Minibinder variants against the transcriptional regulator YhcF

The target was YhcF, a GntR-family DNA-binding transcriptional regulator from Bacillales.

Target sequence: MGIDFKPDKPIYQQIMDLISSEIIRGKRCPGDRLTSVRDYAVEIGVNANTIQRVYQELERIGIVESRRGQGTFITENHNRLHQLREEMKQQYIQSFVSDMQSLGFSLREMIEGIHQYTKKGDDDDQA

Starting binder sequence: MKLTEEDKEWLIADADNLIRTQKSPNLKTMGRVLLSYAKNDGKLSPKNRKFVKRNEDFIKRFLGI

Co-folded model of the target and the binder:
């Protein structure tokens, strides 16, 4: 899938977010081997050192593990992956709140809007 | 200011990515300026120093500083 990189955020961070998203969505599973640095750089269309940095950072935060001579693998530490999911959730909430505040909405308006959305979703599910 | 070899590698990669992934001529020029900076031990021509000054906020966001 082609990636449309935003120019106002470090590209290595955007790729880390992509990989993290794929993990929490279940497209990448615990124990899966990641594509080699070289091959993934070609696939994404970015400098290979950027992918190297991505894998180093993911290892530093405990999401992947390097196994000498075998490559890089998604951690089998399920608690860490659960934490990742919670961290991603909080990141998206923070971005949503920031964007809404820049448009002039209060937190109260945001909460009410989300509440109304869940009421509509419940009706649709029952229908 | 003196760049470490690791700093140069990351900056070269970031600059290369601007050139590769962005369509805007301004962003591609930014990439070329940053690449020159990294390869010339942090030296910039007067023209490039002005360009960097005008775009300081973007550069900070793009580099994560």
């Amino acid at each position: 899938m082609g990636i449309d990189f935003k120019p106002d955020k470090p590209i290595y961070q955007q790729i880390m977010d992509l990989i993290s998203s794929e993990i929490i969505r279940g497209k990448r599973c615990p124990g899966d081997r990641l594509t080699s640095v070289r091959d993934y750089a070609v696939e994404i269309g970015v400098n290979a050192n950027t992918i190297q940095r991505v894998y180093q950072e993911l290892e530093r935060i405990g999401i992947v593990e390097s196994r000498r001579g075998q490559g890089t693998f998604i951690t089998e530490n399920h608690n860490r992956l659960h934490q990742l999911r919670e961290e991603m959730k909080q990141q998206y909430i923070q971005s949503f709140v920031s964007d809404m505040q820049s448009l002039g909405f209060s937190l109260r308006e945001m909460i009410e809007g989300i509440h109304q959305y869940t009421k509509k979703g419940d009706d649709d599910d029952q229908a | 200011m003196k760049l470490t070899e690791e700093d140069k590698e990351w900056l070269i990669a970031d600059a290369d990515n601007l050139i590769r992934t962005q369509k805007s001529p301004n962003l591609k020029t930014m990439g070329r300026v940053l690449l020159s900076y990294a390869k010339n031990d942090g030296k910039l021509s007067p023209k490039n120093r002005k360009f960097v000054k005008r775009n300081e906020d973007f550069i900070k966001r793009f580099l994560g500083i």

All structures and binding effects here were computed, and confirming them would take experiments.

Relative to the starting design, the first running best, R20Q made the minibinder a poorer predicted binder. R20, on the binder's first helix, had rested against target V46 and hydrogen-bonded to its backbone. The mutant could not be placed on the target with confidence. Glutamine is shorter and uncharged, and may have failed to reach that loop backbone.

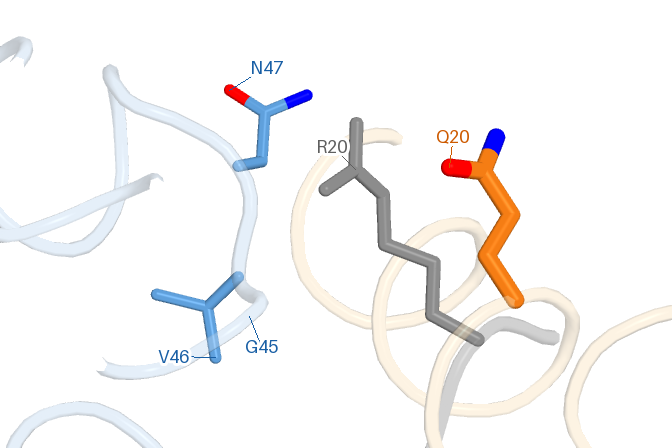
R20Q near target G45, V46 and N47, with the old side chain in gray, the new one in orange and target residues in blue. Each close-up shows one of several predicted models, with close polar atoms joined by dashes; a bond that most other predictions lack is treated as absent in the text.

A13S was predicted to leave the binder holding the target less tightly. The methyl group of A13, also on the first helix, had sat against target N47, and the serine mutant had no reliable binding geometry. A hydroxyl in this close space may have given up water without finding a partner in return.

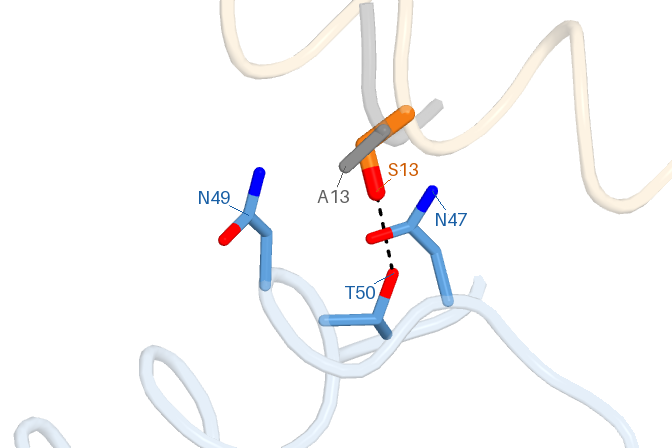
A13S beside target N47, N49 and T50.

With R20E in the binder, the complex was expected to be less stable. No dependable placement emerged. Arginine can donate hydrogen bonds to a backbone carbonyl and glutamate cannot, which probably cost the link to target V46.

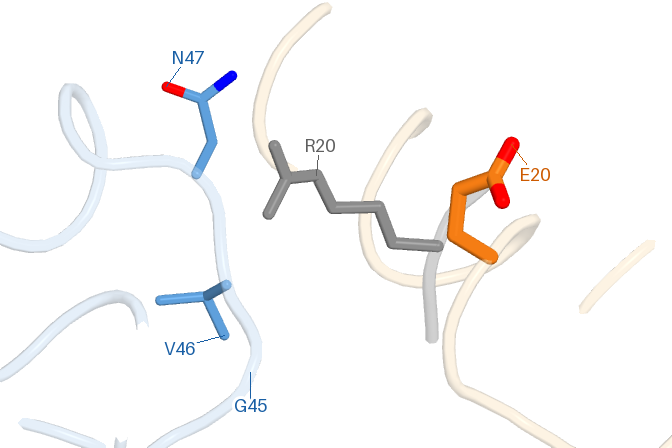
R20E with target G45, V46 and N47.

In terms of predicted binding, R20N was a step backward from the running best. Asparagine can donate a hydrogen bond, but it has even less reach than glutamine and little aliphatic surface to lay against target V46. That explanation remained tentative, since the mutant's position on the target was uncertain.

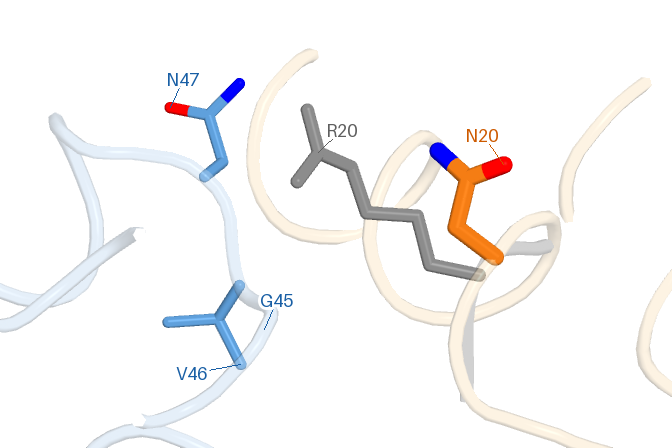
R20N near target G45, V46 and N47.

Computed affinity decreased following R20Y, with the running best as reference. Tyrosine offered bulk and a hydroxyl donor, yet it too gave no well-defined complex. Its rigid ring perhaps could not follow the path of the flexible arginine to target V46.

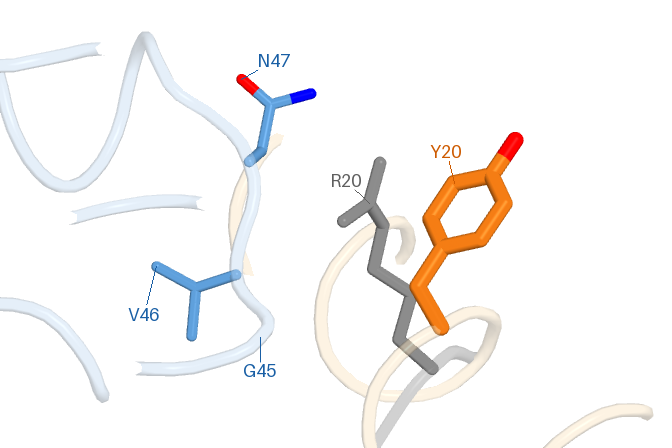
R20Y alongside target G45, V46 and N47.

Relative to the running best, I12E+R20E gave a poorer predicted binder. I12, on the binder's first helix, had made no lasting contact with the target, whereas R20 had held target V46. The mutant's placement was unresolved. R20E alone had already been unfavorable and could have accounted for the loss, so the effect of I12E remained unknown.

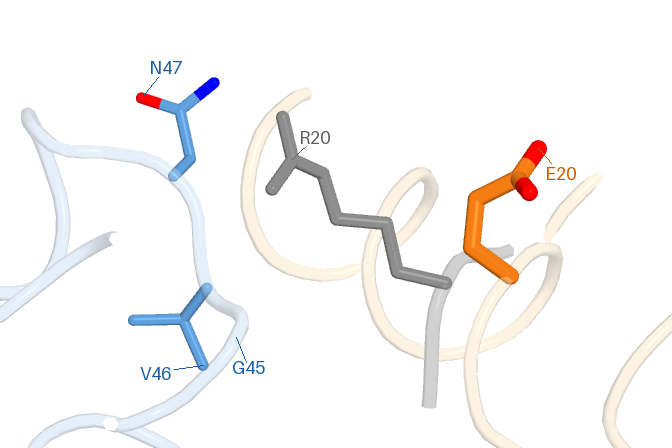
R20E from the double mutant, with target G45, V46 and N47.

Q22F was predicted to leave the binder gripping the target more tightly. Q22, in the loop after the binder's first helix, had hydrogen-bonded to the backbone of target F5 and leaned on target P7. Phenylalanine gave up that bond and settled against target F5, K6, P7 and I11. Covering this largely nonpolar patch with an aromatic ring was apparently worth more than the polar contact. The mutant became the running best.

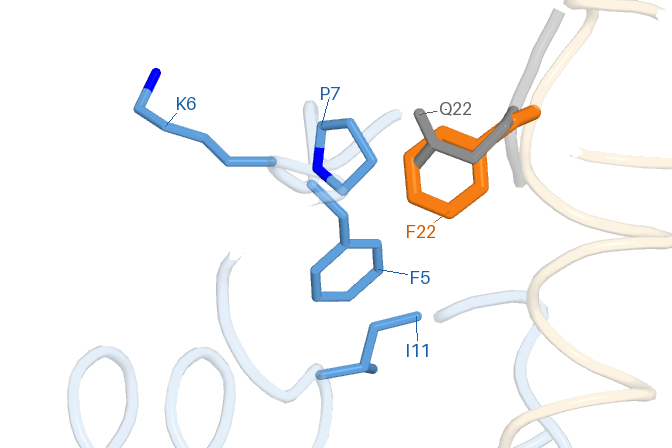
Q22F with target F5, K6, P7 and I11.

Once the binder acquired N17S, the modelled complex was far less stable. N17, on the first helix, had lain against target I11 and V46 while hydrogen-bonding to target T50 and the backbone of target N47. The serine mutant had no trustworthy placement. An asparagine amide can donate and accept through separate atoms, and a short hydroxyl probably could not span the same partners.

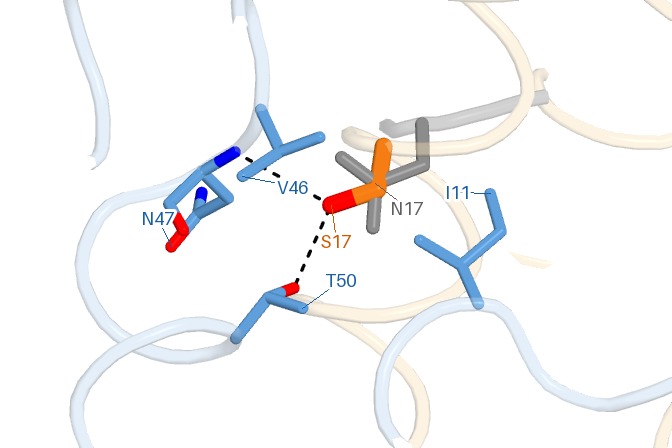
N17S among target I11, V46, N47 and T50.

For predicted binding, T21I was an improvement over the running best. This position, at the end of the binder's first helix, touched target F5 both before and after. With the partner unchanged, the gain plausibly came from a better chemical match, as isoleucine offers the ring more nonpolar surface and has no hydroxyl to desolvate. T21I was carried forward with Q22F.

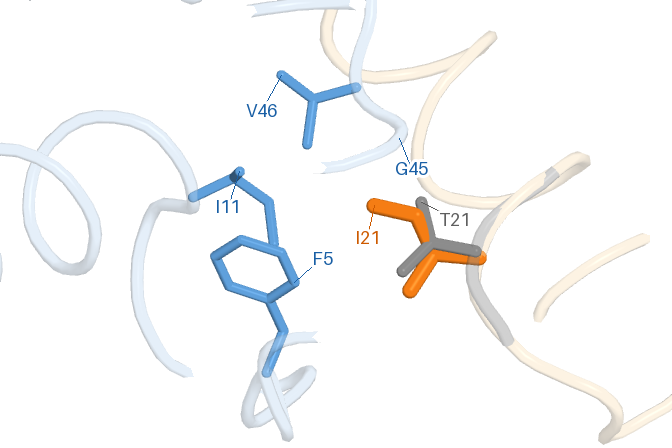
T21I near target F5, I11, G45 and V46.

Predicted affinity fell steeply from that of the running best following N17D+R20D. The binder's N17 had hydrogen-bonded to target T50 and the N47 backbone, and its R20 to the target V46 backbone. The mutant could not be positioned reliably. Aspartates cannot stand in as donors and would be costly to bury near backbone carbonyls, although the share owed to each mutation was not separated.

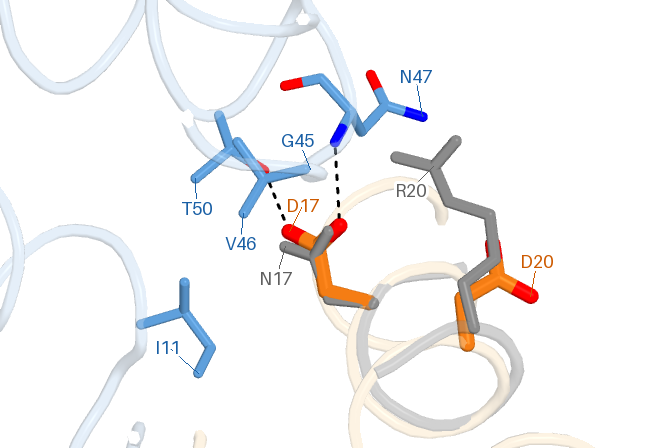
N17D+R20D with target I11, G45, V46, N47 and T50.

Relative to the running best, F58V+F62I made a roughly equivalent predicted binder. On the binder's third helix, F58 had covered target P7 and D8, and F62 target P7 and I11. V58 only grazed P7, while I62 kept P7 and lost I11. Elsewhere, binder N17 picked up target I11, and binder R20 stopped resting on target V46. The rings thus seemed replaceable by this particular pair of branched side chains, but the mutations were not kept.

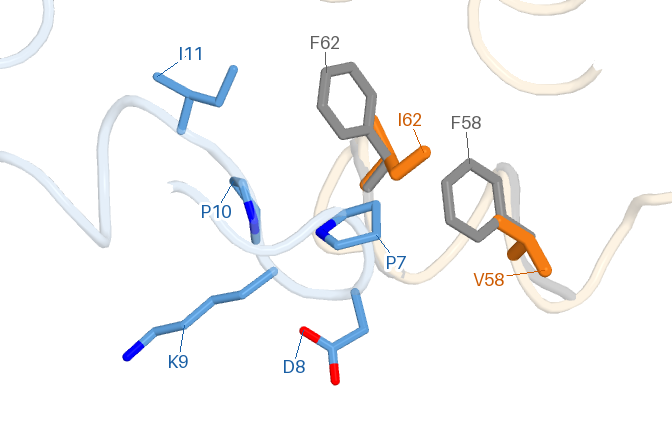
F58V+F62I beside target P7, D8, K9, P10 and I11.

W10Y+R20D was expected to leave the binder attached about as tightly as before. W10, on the first helix, had lain against target N49 and R53. Tyrosine retained R53 and hydrogen-bonded to target Q56, while D20 had no persistent contact in place of the arginine's hold on target V46. Either the tyrosine compensated, or R20 mattered less now that the binder carried I21 and F22. The running best was unchanged.

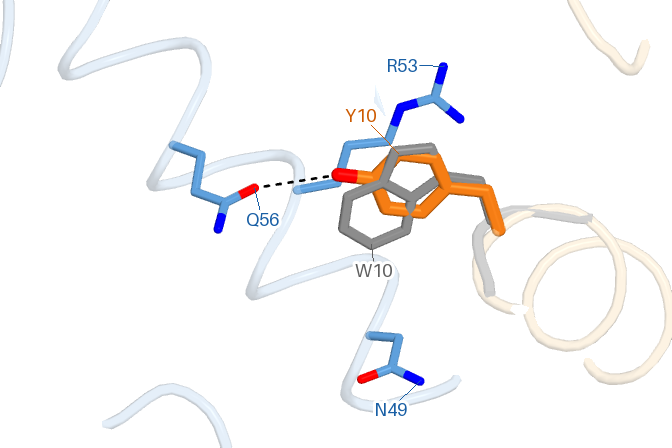
W10Y with target N49, R53 and Q56.

With the reversion F22Q, the complex was predicted to be much less stable. The ring had engaged target F5, K6, P7 and I11, whereas glutamine merely brushed F5 and P7 and did not recover its earlier backbone hydrogen bond. Packing was also lost between binder R20 and target V46, and between binder F62 and target P7. New contacts from binder A13 to target N49 and binder N17 to target I11 evidently did not compensate, which suggested that F22 anchored this end of the interface.

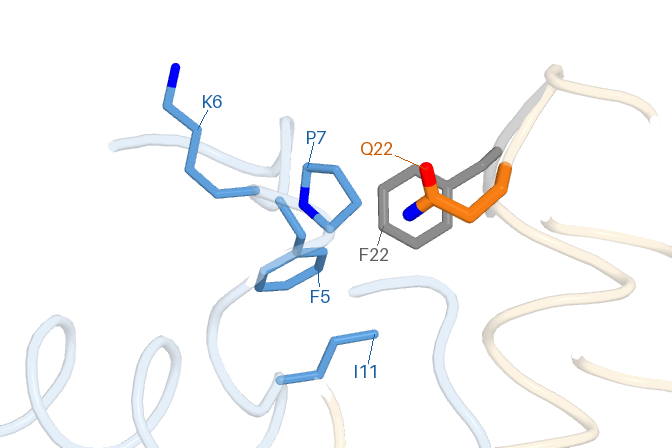
F22Q near target F5, K6, P7 and I11.

In terms of computed binding, W10N+N17F was a large step backward from the running best. No credible bound arrangement was found. W10N removed the broad ring that had met target N49 and R53, and N17F put a bulky nonpolar group where an amide had bonded to target N47 and T50. Either change, or both, could have been responsible.

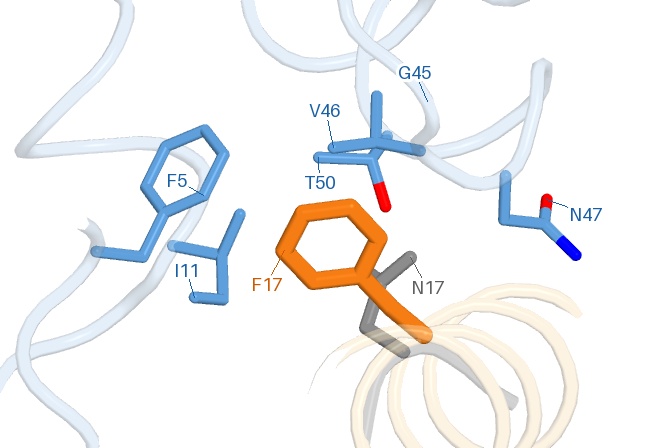
N17F, with the mutant overlaid on the earlier design's pose, among target F5, I11, G45, V46, N47 and T50.

Against the running best, modelled affinity dropped sharply following F62L. Leucine stayed on target P7 but lost the phenylalanine's contact with target I11. Binder N17 gained that isoleucine as a neighbor, and binder R20 lost its packing against target V46. Much the same had happened in the neutral F58V+F62I mutant, so the contacts did not explain the drop. The different branching of leucine, or the residue at binder position 58, may have mattered.

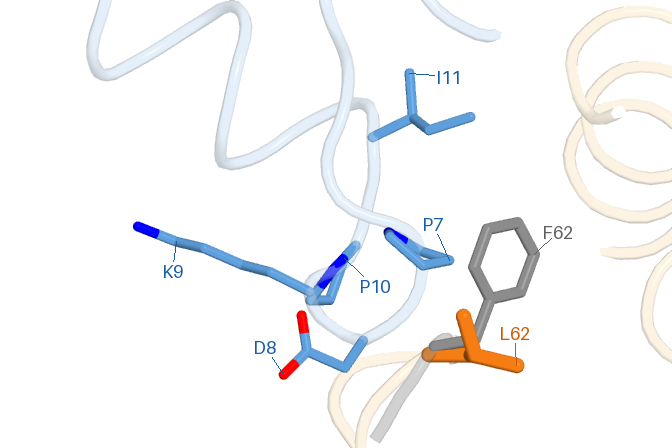
F62L alongside target P7, D8, K9, P10 and I11.

Compared with the running best, R61K gave a binder of similar predicted strength. R61, on the third helix, had only skimmed target D8, K9 and P10, and lysine lay against D8. Both side chains offer a flexible positive charge near that aspartate, which probably made them interchangeable. The arginine was retained.

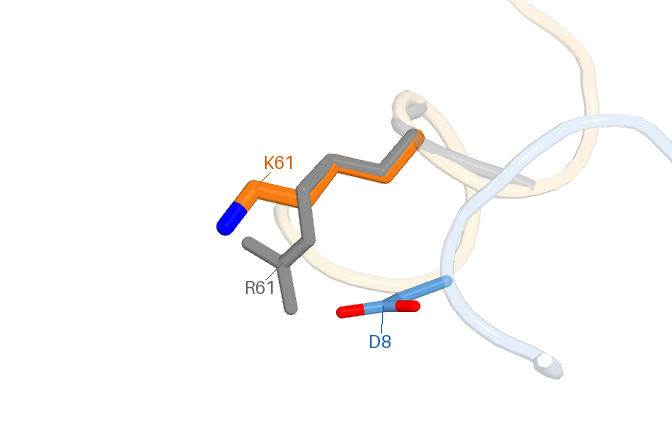
R61K next to target D8.

W10Y+A13M was predicted to leave the binder holding the target far less tightly. Y10 kept target R53 but lost N49, this time with no hydrogen bond to target Q56. M13 met target N49, whereas alanine had met N47. Binder N17 and I21 both gained contact with target I11, and binder R61 formed a salt bridge with target D8, without rescuing the mutant. Since W10Y had been tolerated alongside R20D, crowding by methionine seemed the likelier cause, although A13M was not tested alone.

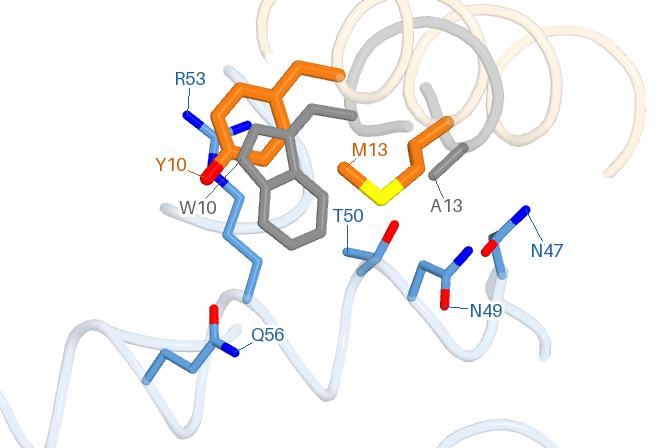
W10Y+A13M with target N47, N49, T50, R53 and Q56.

With N17I in the binder, the computed complex was far less stable, and its geometry was uncertain. An isoleucine side chain cannot make the asparagine's hydrogen bonds to target T50 and the N47 backbone. Taken with N17S, this suggested that the site needed both the reach and the polarity of the amide.

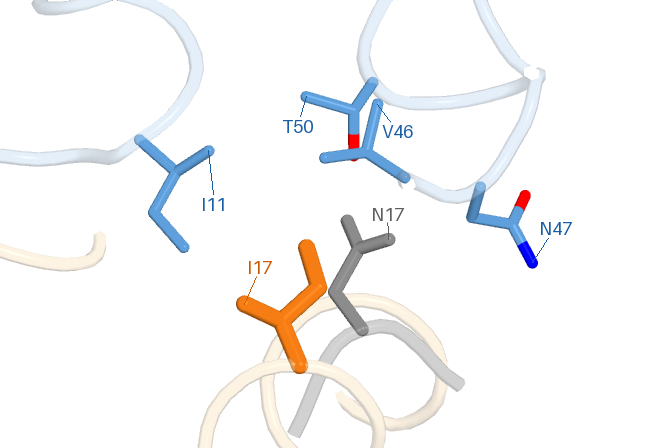
N17I among target I11, V46, N47 and T50.

In terms of predicted binding, E9L+F58A improved on the running best. E9, on the binder's first helix, had hardly reached target N49, whereas leucine settled against it. On the third helix, A58 kept only a faint touch on target P7, where phenylalanine had covered P7 and D8. Binder R20 also ceased packing against target V46. The added contact and leucine's preference for helices offered a plausible explanation, but neither mutation was tested alone, so the gain belonged to the pair. Both were kept.

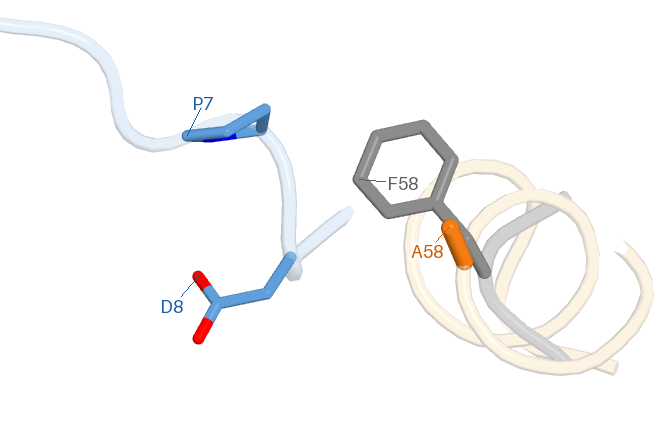
F58A near target P7 and D8.

The best design overall was E9L+T21I+Q22F+F58A. It was predicted to bind far better than the starting design, and its interface was modelled with confidence.

Final binder sequence: MKLTEEDKLWLIADADNLIRIFKSPNLKTMGRVLLSYAKNDGKLSPKNRKFVKRNEDAIKRFLGI

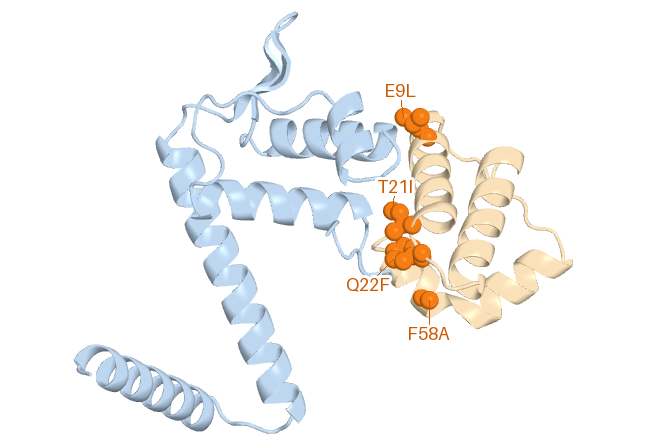
The whole final complex, with the target in pale blue, the binder in pale orange and the side chains that differ from the start as orange spheres.

The predictions favored a binder that covered the target's F5, P7 and I11 patch with nonpolar side chains. Phenylalanine at binder position 22 had the clearest support, from both its introduction and its reversal. Isoleucine was preferred to threonine at 21, and binder L27, which was never varied, also met target P7. Phenylalanine was the safe choice at binder position 62, where leucine was strongly disfavored although isoleucine was tolerated together with F58V. Binder position 58 did not need a ring in the combinations tried, and 61 accepted arginine or lysine near target D8.

Along the target's V46 to R53 stretch, the predictions favored a close fit to the binder's first helix. That meant asparagine at 17 for hydrogen bonds to target N47 and T50, a small alanine at 13, an aromatic residue at 10 against target R53 and, at least together with F58A, leucine at 9 against target N49. Binder D16 also hydrogen-bonded to target N47 but was never varied. Arginine was preferred at binder position 20 in the starting design, yet it was not among the steady contacts of the final one. Besides F62L, the changes the predictions argued against were replacing the binder's N17, putting a polar or bulky residue at 13, returning to glutamine at 22, and removing R20 before the nonpolar patch was well covered.